# Binder substitutions against a MucR family regulator

The target is a bacterial transcriptional regulator of the MucR family. Its site spans neighbouring helices and their connecting loop, a largely nonpolar surface bordered by polar and charged residues.

Target sequence: MEDHETLVTLTADIVAAHVSNNSVAISDIPLVIRSVHEALTGLSASAEPEPEPQQPAVSVRASVKPDYIVCLEDGKKLTMMRRYLMTNFGMTPDEYRAKWNLPKDYPMTAPNYTEKRRELAKQIGLGTKGRGGGRKPAARGRAKAK

Starting minibinder, 94 residues: SKKEFRESLKDFIKTFFPEEYEIFSKRLVERLTDLAKDKEKVKKYSIEKLESMLFLVEAIKEIAKELPKKKRKKFLKQIKDIEKLIKKLIKKKQ

The predicted pose of the binder on its target:
């Protein structure tokens, strides 16, 4: 018979042991607590991950926008989802794609963010058309010695 | 700042365990107390580990202050006792 109090107390026991044996940044403590509790819950629950009962926060097609990706778990708009998934849900991109039945090439980075970095790299080469999106006001040819 | 992180951890624990955060907090204090009183393990704890343990205790103290008055008096005493112990251990390694 599974008991919520047992899982919570085991989580506390493991978290205490973990912070005593490892150098844990205080900003990482919530992740440690979440990860331990989720691992214990998975062992106590005989069920596999639940791909069907959970509805995506938005449709799969609506989740990929030029400037952001919407996380299907919670509807949050992100430019880079890989670290967000690991930090907040303990998921790798492959696990996320498998959970939501996404193509293997489903992006973890907003399309325009990737393209913006590629355009900047091209603009460094010979014969570039000018500066990228982070350009400064142009020098007017008045930058002579004072 | 430490204050911002302490408040954030308190809020996380209460949100993550909405019905069980009191049980979690009490058990965590008990285990941290056992670990801080274990003389053999204390020899191996770095200052950084002791500071992480203290930070957890400090976040739990903020949770305990929000408990009903009847529940919090005994719990706050336990928390203050381990807080003093860990601070003493940090000073000793200093």
């Amino acid at each position: 018979m599974e008991d919520h109090e047992t899982l919570v107390t085991l989580t506390a026991d493991i978290v205490a042991a973990h912070v005593s044996n490892n150098s844990v940044a205080i900003s990482d403590i919530p992740l440690v607590i979440r990860s331990v509790h989720e691992a214990l819950t998975g062992l106590s629950a005989s069920a596999e991950p639940e791909p069907e009962p959970q509805q995506p926060a938005v449709s799969v097609r609506a989740s990929v926008k030029p400037d952001y990706i919407v996380c299907l778990e919670d509807g949050k708009k992100l430019t880079m989802m890989r670290r967000y998934l690991m930090t907040n849900f303990g998921m790798t991109p492959d696990e996320y794609r498998a959970k939501w039945n996404l193509p293997k090439d489903y992006p973890m980075t907003a399309p325009n963010y990737t393209e913006k970095r590629r355009e900047l790299a091209k603009q460094i080469g010979l014969g570039t058309k000018g500066r990228g999106g982070g350009r400064k006001p142009a020098a007017r040819g008045r930058a002579k010695a004072k | 700042s430490k204050k911002e992180f302490r408040e954030s951890l308190k809020d996380f624990i209460k949100t993550f365990f909405p019905e069980e955060y009191e049980i979690f907090s009490k058990r965590l204090v008990e285990r941290l107390t056992d670990l801080a009183k274990d003389k053999e393990k204390v020899k191996k704890y770095s200052i950084e580990k002791l500071e992480s343990m203290l930070f957890l205790v400090e976040a739990i103290k903020e949770i305990a202050k929000e408990l009903p008055k009847k529940k919090r008096k005994k719990f706050l005493k336990q928390i203050k006792d381990i807080e003093k112990l860990i601070k003493k251990l940090i000073k000793k390694k200093q």

All structures here are computed, and every binding outcome is a prediction drawn from a modelled interface, not a measurement. Each candidate makes substitutions in the reference, the best binder so far.

## Candidate 1

Is the p.Glu20Leu variant predicted to bind better than the reference, worse, or the same?

Worse. Binder Glu20 lies in a loop against target Val8. Leucine might seem a natural partner for valine, but the candidate has no reliable placement on the target, so contacts cannot explain the loss.

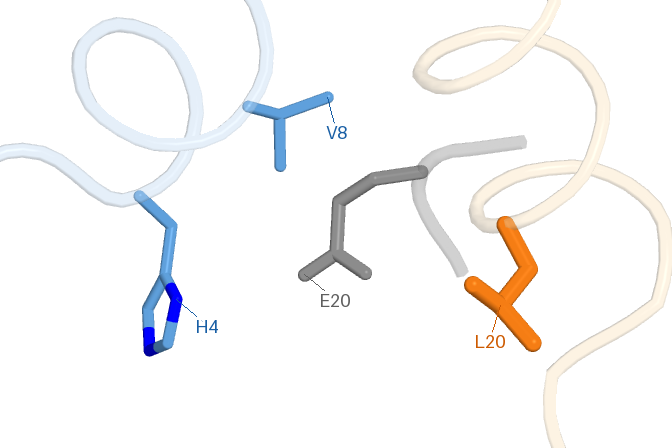
Binder p.Glu20Leu overlaid on the reference pose near target His4 and Val8, with the old side chain gray, the new orange and the target blue. In every panel, a dashed line is a polar contact in that particular model; the description keeps to bonds found in a majority of the models.

## Candidate 2

Can p.Phe12Gln, p.Ile23His, p.Tyr45Thr and p.Lys49Asp together be regarded as beneficial for predicted binding?

No, they are detrimental. In the reference, binder Phe12 covers target Pro30, Ile33 and Arg34, binder Ile23 meets target Glu5, and binder Tyr45 and Lys49 touch target Ser20. The new pose is uncertain. Lost nonpolar surface may matter, but no substitution can be singled out.

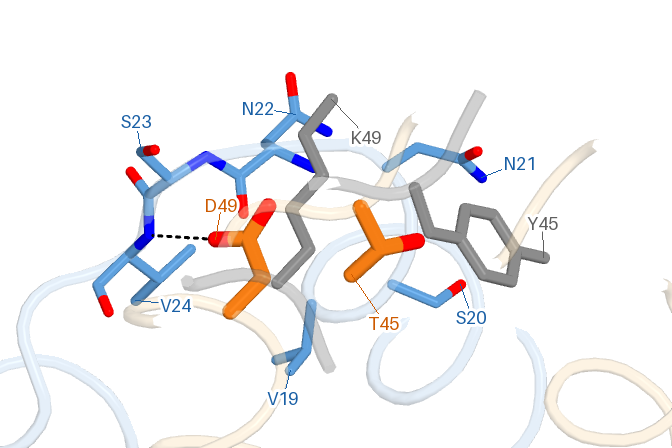
Binder p.Lys49Asp and p.Tyr45Thr beside target Val19 through Val24.

## Candidate 3

What do p.Ile13Val, p.Phe16Trp, p.Lys49Leu and p.Leu56Asn do to predicted binding?

They weaken it, leaving no dependable pose. Leucine cannot reproduce the hydrogen bond from binder Lys49 to the backbone of target Asn21, and asparagine puts a polar group where binder Leu56 meets target Val19 and Ile29. Either could contribute, as could the helix 1 substitutions.

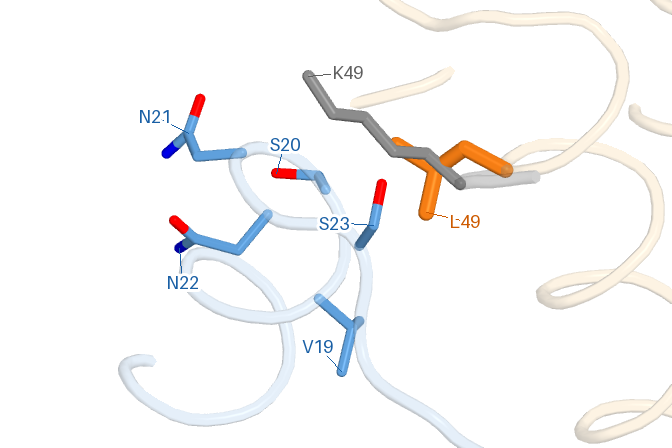
Binder p.Lys49Leu overlaid on the reference pose beside target Val19 through Ser23.

## Candidate 4

Might the variant with p.Ile23Val, p.Phe24Asp and p.Ser52Met be expected to bind more poorly?

Yes, poorer binding is expected. Binder Phe24, in helix 2, nestles among target Val8, Thr11, Ala12 and Ile33. Burying aspartate there is plausibly costly, although the pose is unresolved and its effect is not isolated.

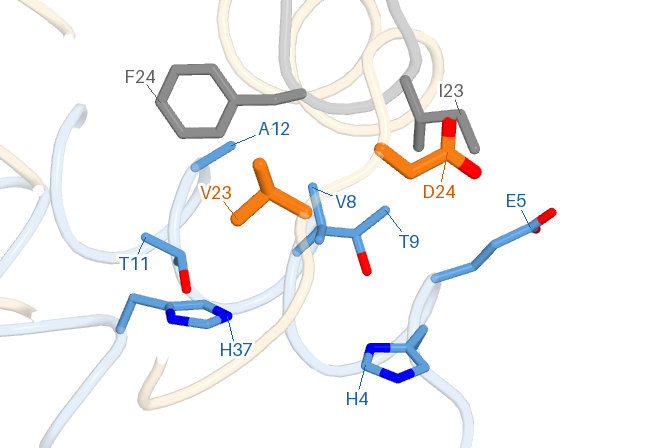
Binder p.Phe24Asp and p.Ile23Val overlaid on the reference pose near target Glu5, Val8, Thr11 and Ala12.

## Candidate 5

Does p.Phe16Glu raise, lower or preserve predicted binding?

It raises it, and this candidate becomes the reference. Binder Phe16, in helix 1, rests against target Arg34 and His37. Glutamate forms a salt bridge with that arginine and a hydrogen bond to that histidine. In this background, these apparently outweigh a lost contact between binder Leu9 and target Pro30.

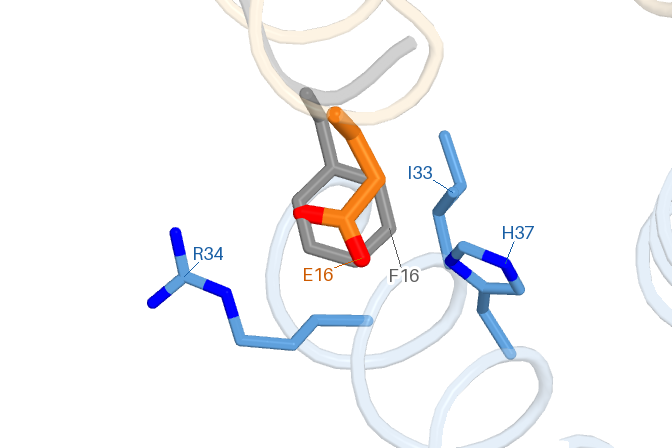
Binder p.Phe16Glu beside target Ile33, Arg34 and His37.

## Candidate 6

Do p.Leu35Phe and p.Lys49Asn weaken or strengthen the binder's modelled grip?

They strengthen it, and both are carried forward. Binder Phe35, in helix 2, keeps leucine's contacts with target Ala16 and Ser20 and adds Ala17. Binder Asn49, in helix 4, gives up lysine's contact with target Asn21 but hydrogen bonds to the backbone of target Val19 and Asn22. The broader ring, the short amide or both may help.

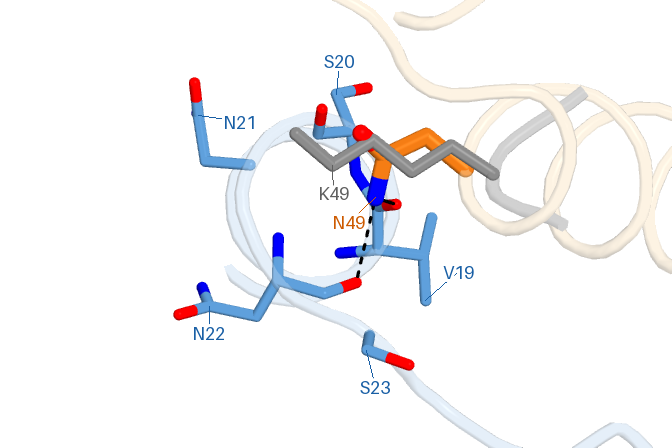
Binder p.Lys49Asn beside target Val19 through Ser23.

## Candidate 7

With p.Ile23Tyr, p.Phe24Tyr and p.Ser52Met, is predicted binding better, worse or the same?

Far worse, and no trustworthy pose emerges. A hydroxyl may fit badly in the mostly nonpolar surroundings of binder Phe24, while methionine lacks serine's hydrogen-bonding group. The cause remains uncertain.

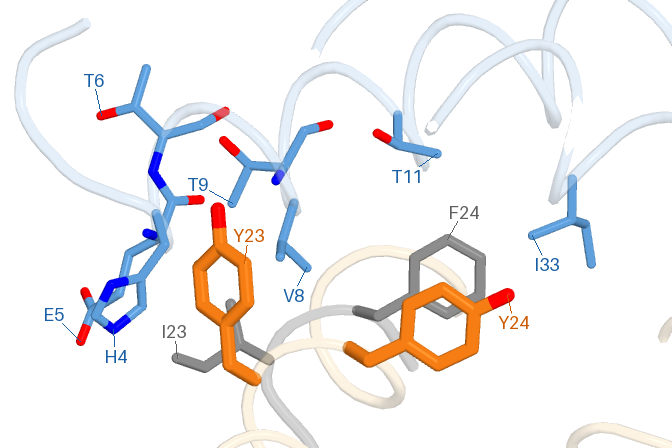
Binder p.Phe24Tyr and p.Ile23Tyr overlaid on the reference pose near target Glu5, Val8, Thr11 and Ile33.

## Candidate 8

Can p.Leu28Met be regarded as beneficial for predicted binding?

No, it is inconsequential and is not kept. Binder Leu28, in helix 2, touches target Ala12 and Ala16. The longer methionine also reaches target Val15, without evident benefit.

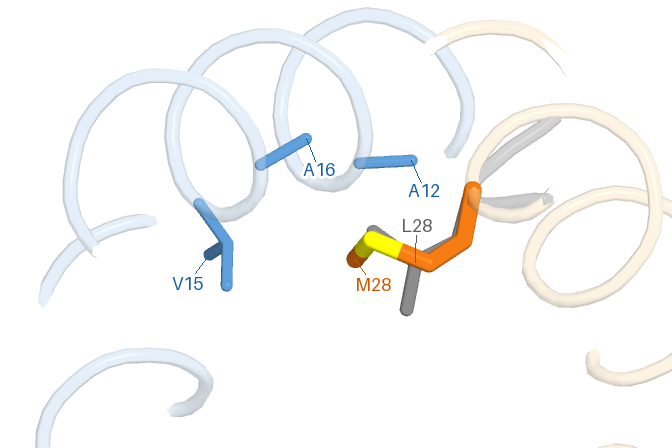
Binder p.Leu28Met beside target Ala12, Val15 and Ala16.

## Candidate 9

What do p.Phe17Ile, p.Glu20Asp, p.Ile23Pro and p.Met53Trp do to predicted binding?

They weaken it greatly. The binder loses the Phe17 ring that bridges target Val8, Ile33 and His37. Proline may also distort binder helix 2, and tryptophan may crowd target Ser20, but there is no reliable pose to confirm either.

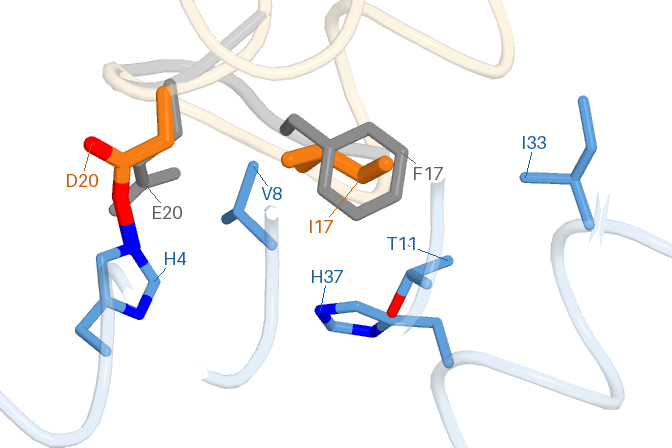
Binder p.Phe17Ile and p.Glu20Asp near target His4, Val8, Ile33 and His37.

## Candidate 10

Might the variant with p.Glu16Phe, p.Tyr45Met and p.Ser52Ala be expected to bind more poorly?

No, it is predicted to bind better and becomes the reference. Binder Phe16 trades polar bonds for ring contact with target Arg34 and His37. Binder Met45 only grazes target Ser20, where tyrosine rests more fully. Binder Ala52 loses serine's hydrogen bond to the backbone of target Val24 and just brushes target Val19, Val24 and Ile29. These changes, mostly losses, do not explain the gain.

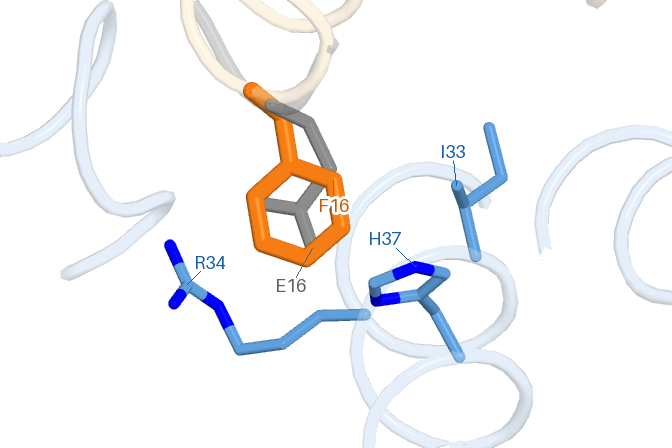
Binder p.Glu16Phe near target Ile33, Arg34 and His37, with the old binder overlaid on the new pose.

## Candidate 11

Do p.Phe5Arg, p.Phe16Tyr, p.Arg27Ser and p.Leu32Lys raise, lower or preserve predicted binding?

They lower it sharply, and the pose becomes uncertain. Charges replace binder Phe5 and Leu32, which face target Ile26 and Ala16 respectively, and serine cannot make binder Arg27's salt bridge to target Asp13. Any of these could hurt.

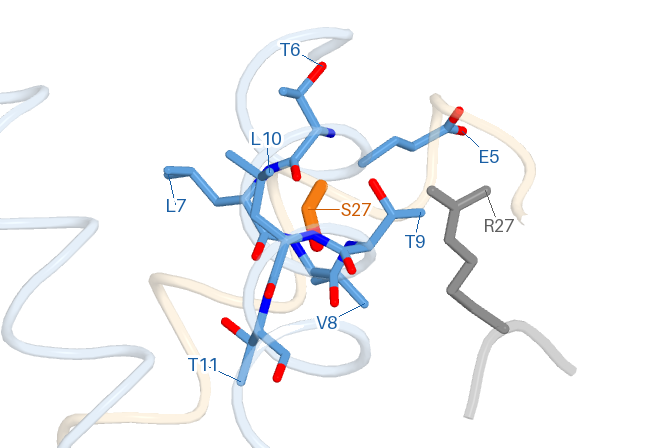
Binder p.Arg27Ser overlaid on the reference pose beside target Glu5 through Thr11.

## Candidate 12

Do p.Glu20Tyr and p.Leu32Phe weaken or strengthen the modelled grip?

Neither, it is essentially unchanged, so the reference stays. Binder Tyr20 extends beyond target Val8 to His4 and Glu5, while binder Phe32 meets target Ala16 as leucine does. The wider contact brings no clear advantage.

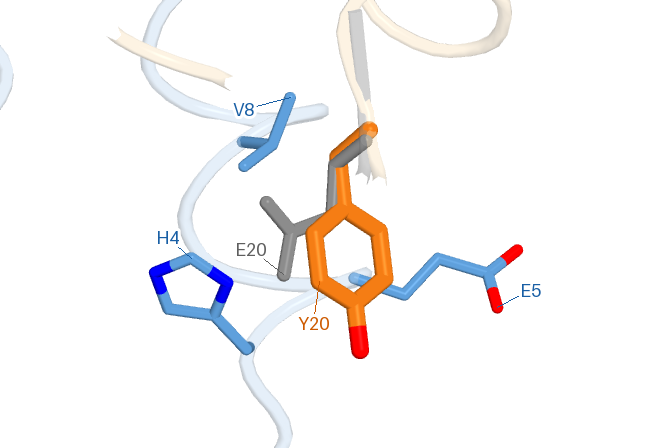
Binder p.Glu20Tyr beside target His4, Glu5 and Val8.

## Candidate 13

With p.Glu20Tyr alone, is predicted binding better, worse or the same?

About the same, and the candidate is set aside. The ring again covers target His4, Glu5 and Val8, and binder Glu48 gains a hydrogen bond to target Ser23. Tyrosine appears tolerated, but insufficient by itself.

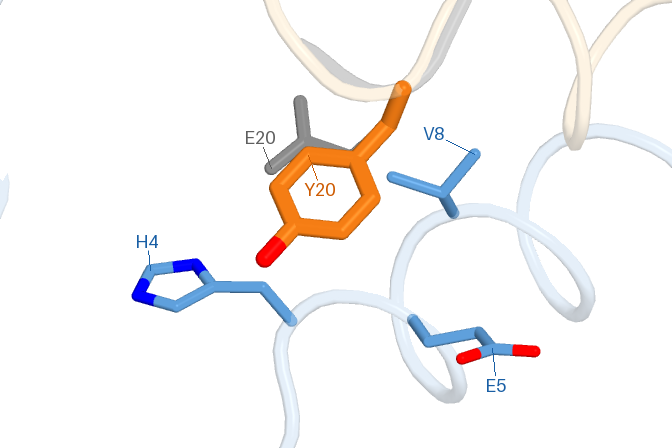
Binder p.Glu20Tyr near target His4, Glu5 and Val8, with the old binder overlaid on the new pose.

## Candidate 14

Can p.Arg6Ile, p.Glu20Tyr, p.Leu32Phe and p.Leu56Ile together be regarded as beneficial for predicted binding?

Yes, and all four are carried forward. Binder Tyr20 and Phe32 repeat their contacts from candidate 12, which points to the other substitutions, separately or in combination. Yet binder Ile6 has no stable target contact, and binder Ile56 meets target Val19 and Ile29 just as leucine does. The contacts leave the gain unexplained.

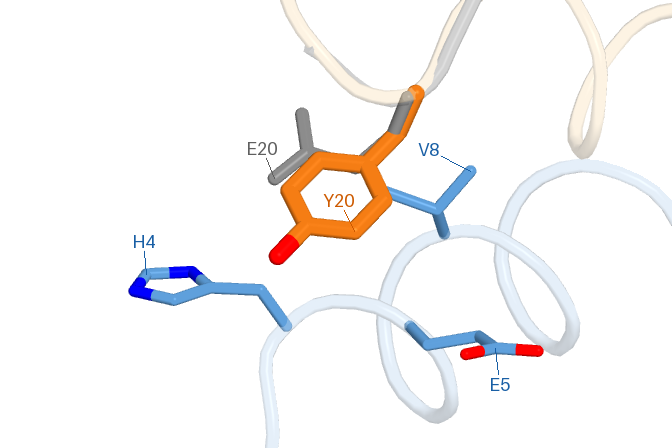
Binder p.Glu20Tyr with target His4, Glu5 and Val8.

## Candidate 15

What do p.Phe16Glu and p.Glu40Lys do to predicted binding?

Nothing notable, and neither is kept. Binder Glu16 restores the salt bridge to target Arg34 and the hydrogen bond to target His37, while binder Leu9 leaves target Pro30. Binder position 40, in helix 3, makes no lasting contact with either charge.

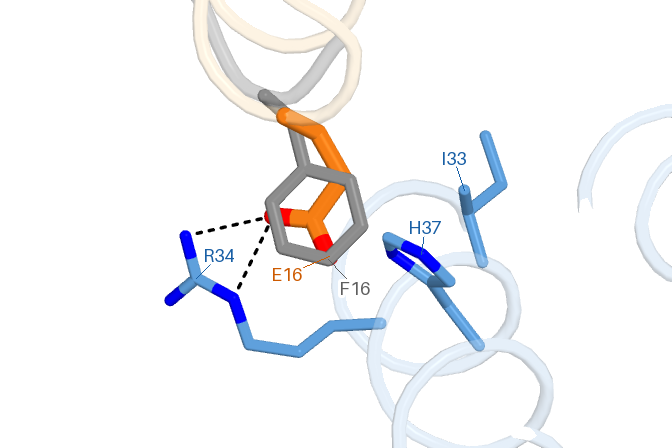
Binder p.Phe16Glu near target Ile33, Arg34 and His37.

## Candidate 16

Might the variant with only p.Phe16Glu be expected to bind more poorly?

No, similar binding is expected, and binder Phe16 stays. The contact trade matches that of candidate 5 but now yields no gain, suggesting that glutamate's value depends on the rest of the binder.

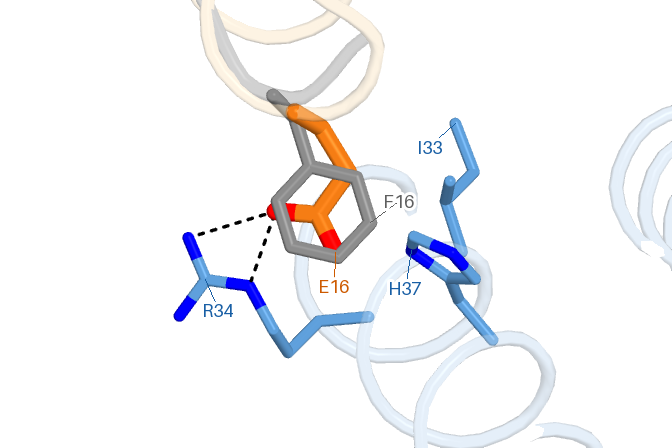
Binder p.Phe16Glu with target Ile33, Arg34 and His37.

## Candidate 17

Do p.Tyr20Asp, p.Arg27Pro and p.Met53Trp raise, lower or preserve predicted binding?

They lower it greatly. Binder Pro27 retains contact with target Thr9 but loses target Ala12 and the Asp13 salt bridge, and may disrupt its own helix. Binder Asp20 loses target Glu5. New hydrogen bonds, from that aspartate to target His4 and from binder Trp53 to target Ser20, evidently do not compensate.

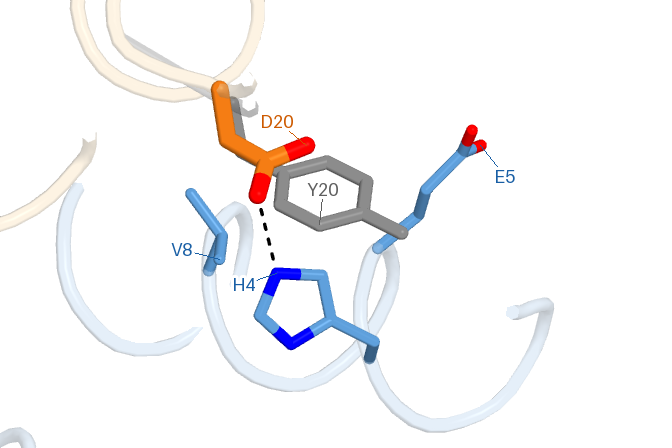
Binder p.Tyr20Asp beside target His4, Glu5 and Val8.

## Candidate 18

Do p.Phe16Glu and p.Lys74Glu weaken or strengthen the modelled grip?

Neither, so the reference stands. Binder Glu16 again bonds with target Arg34 and His37 as binder Leu9 loses target Pro30. Binder position 74, in helix 5, has no consistent target contact before or after.

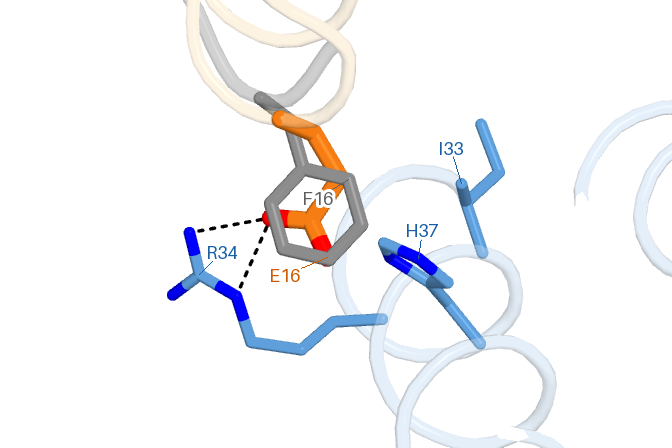
Binder p.Phe16Glu alongside target Ile33, Arg34 and His37.

## Candidate 19

With p.Leu28Met in the current reference, is predicted binding better, worse or the same?

About the same, so leucine stays. Methionine again adds target Val15 to the contacts with target Ala12 and Ala16. Either nonpolar side chain seems adequate against these alanines.

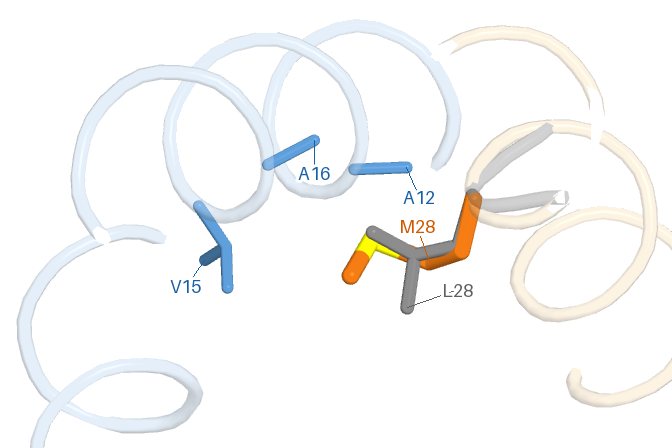
Binder p.Leu28Met near target Ala12, Val15 and Ala16.

## What the predictions favor

Candidate 14 is the best overall and is predicted to bind far better than the start, with a confidently modelled interface. It carries p.Arg6Ile, p.Glu20Tyr, p.Leu32Phe, p.Leu35Phe, p.Tyr45Met, p.Lys49Asn, p.Ser52Ala and p.Leu56Ile.

Final sequence: SKKEFIESLKDFIKTFFPEYYEIFSKRLVERFTDFAKDKEKVKKMSIENLEAMLFIVEAIKEIAKELPKKKRKKFLKQIKDIEKLIKKLIKKKQ

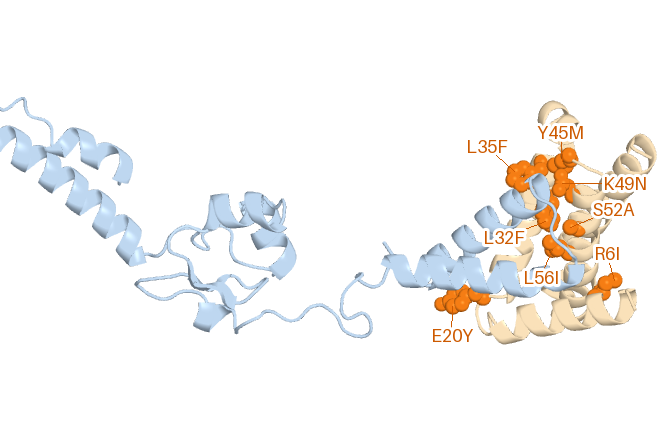
The final complex, with the target pale blue, the binder pale orange and side chains that differ from the start as orange spheres.

The predictions favor a broad nonpolar face. Phenylalanines at binder positions 12, 17 and 24 together cover target Val8, Ala12, Pro30 and Ile33. Hydrophobic side chains at binder 28, 32 and 35 surround target Ala16, and those at binder 5, 9, 55 and 56 cover target Val19, Ile26 and Ile29.

Around that face, the favored design pairs binder Arg27 and Arg31 with target Asp13, and the amide of binder Asn49 with the backbone of target Val19 and Asn22. Binder position 16 accepts phenylalanine or glutamate, position 20 glutamate or tyrosine, and position 28 leucine or methionine. Added contact alone does not ensure a predicted gain.

The predictions disfavor leucine at binder position 20. On the weaker evidence of combined substitutions, they also disfavor polar or charged groups in the nonpolar face, proline in binder helix 2, methionine at 52, tryptophan at 53 and loss of the binder's Arg27 salt bridge.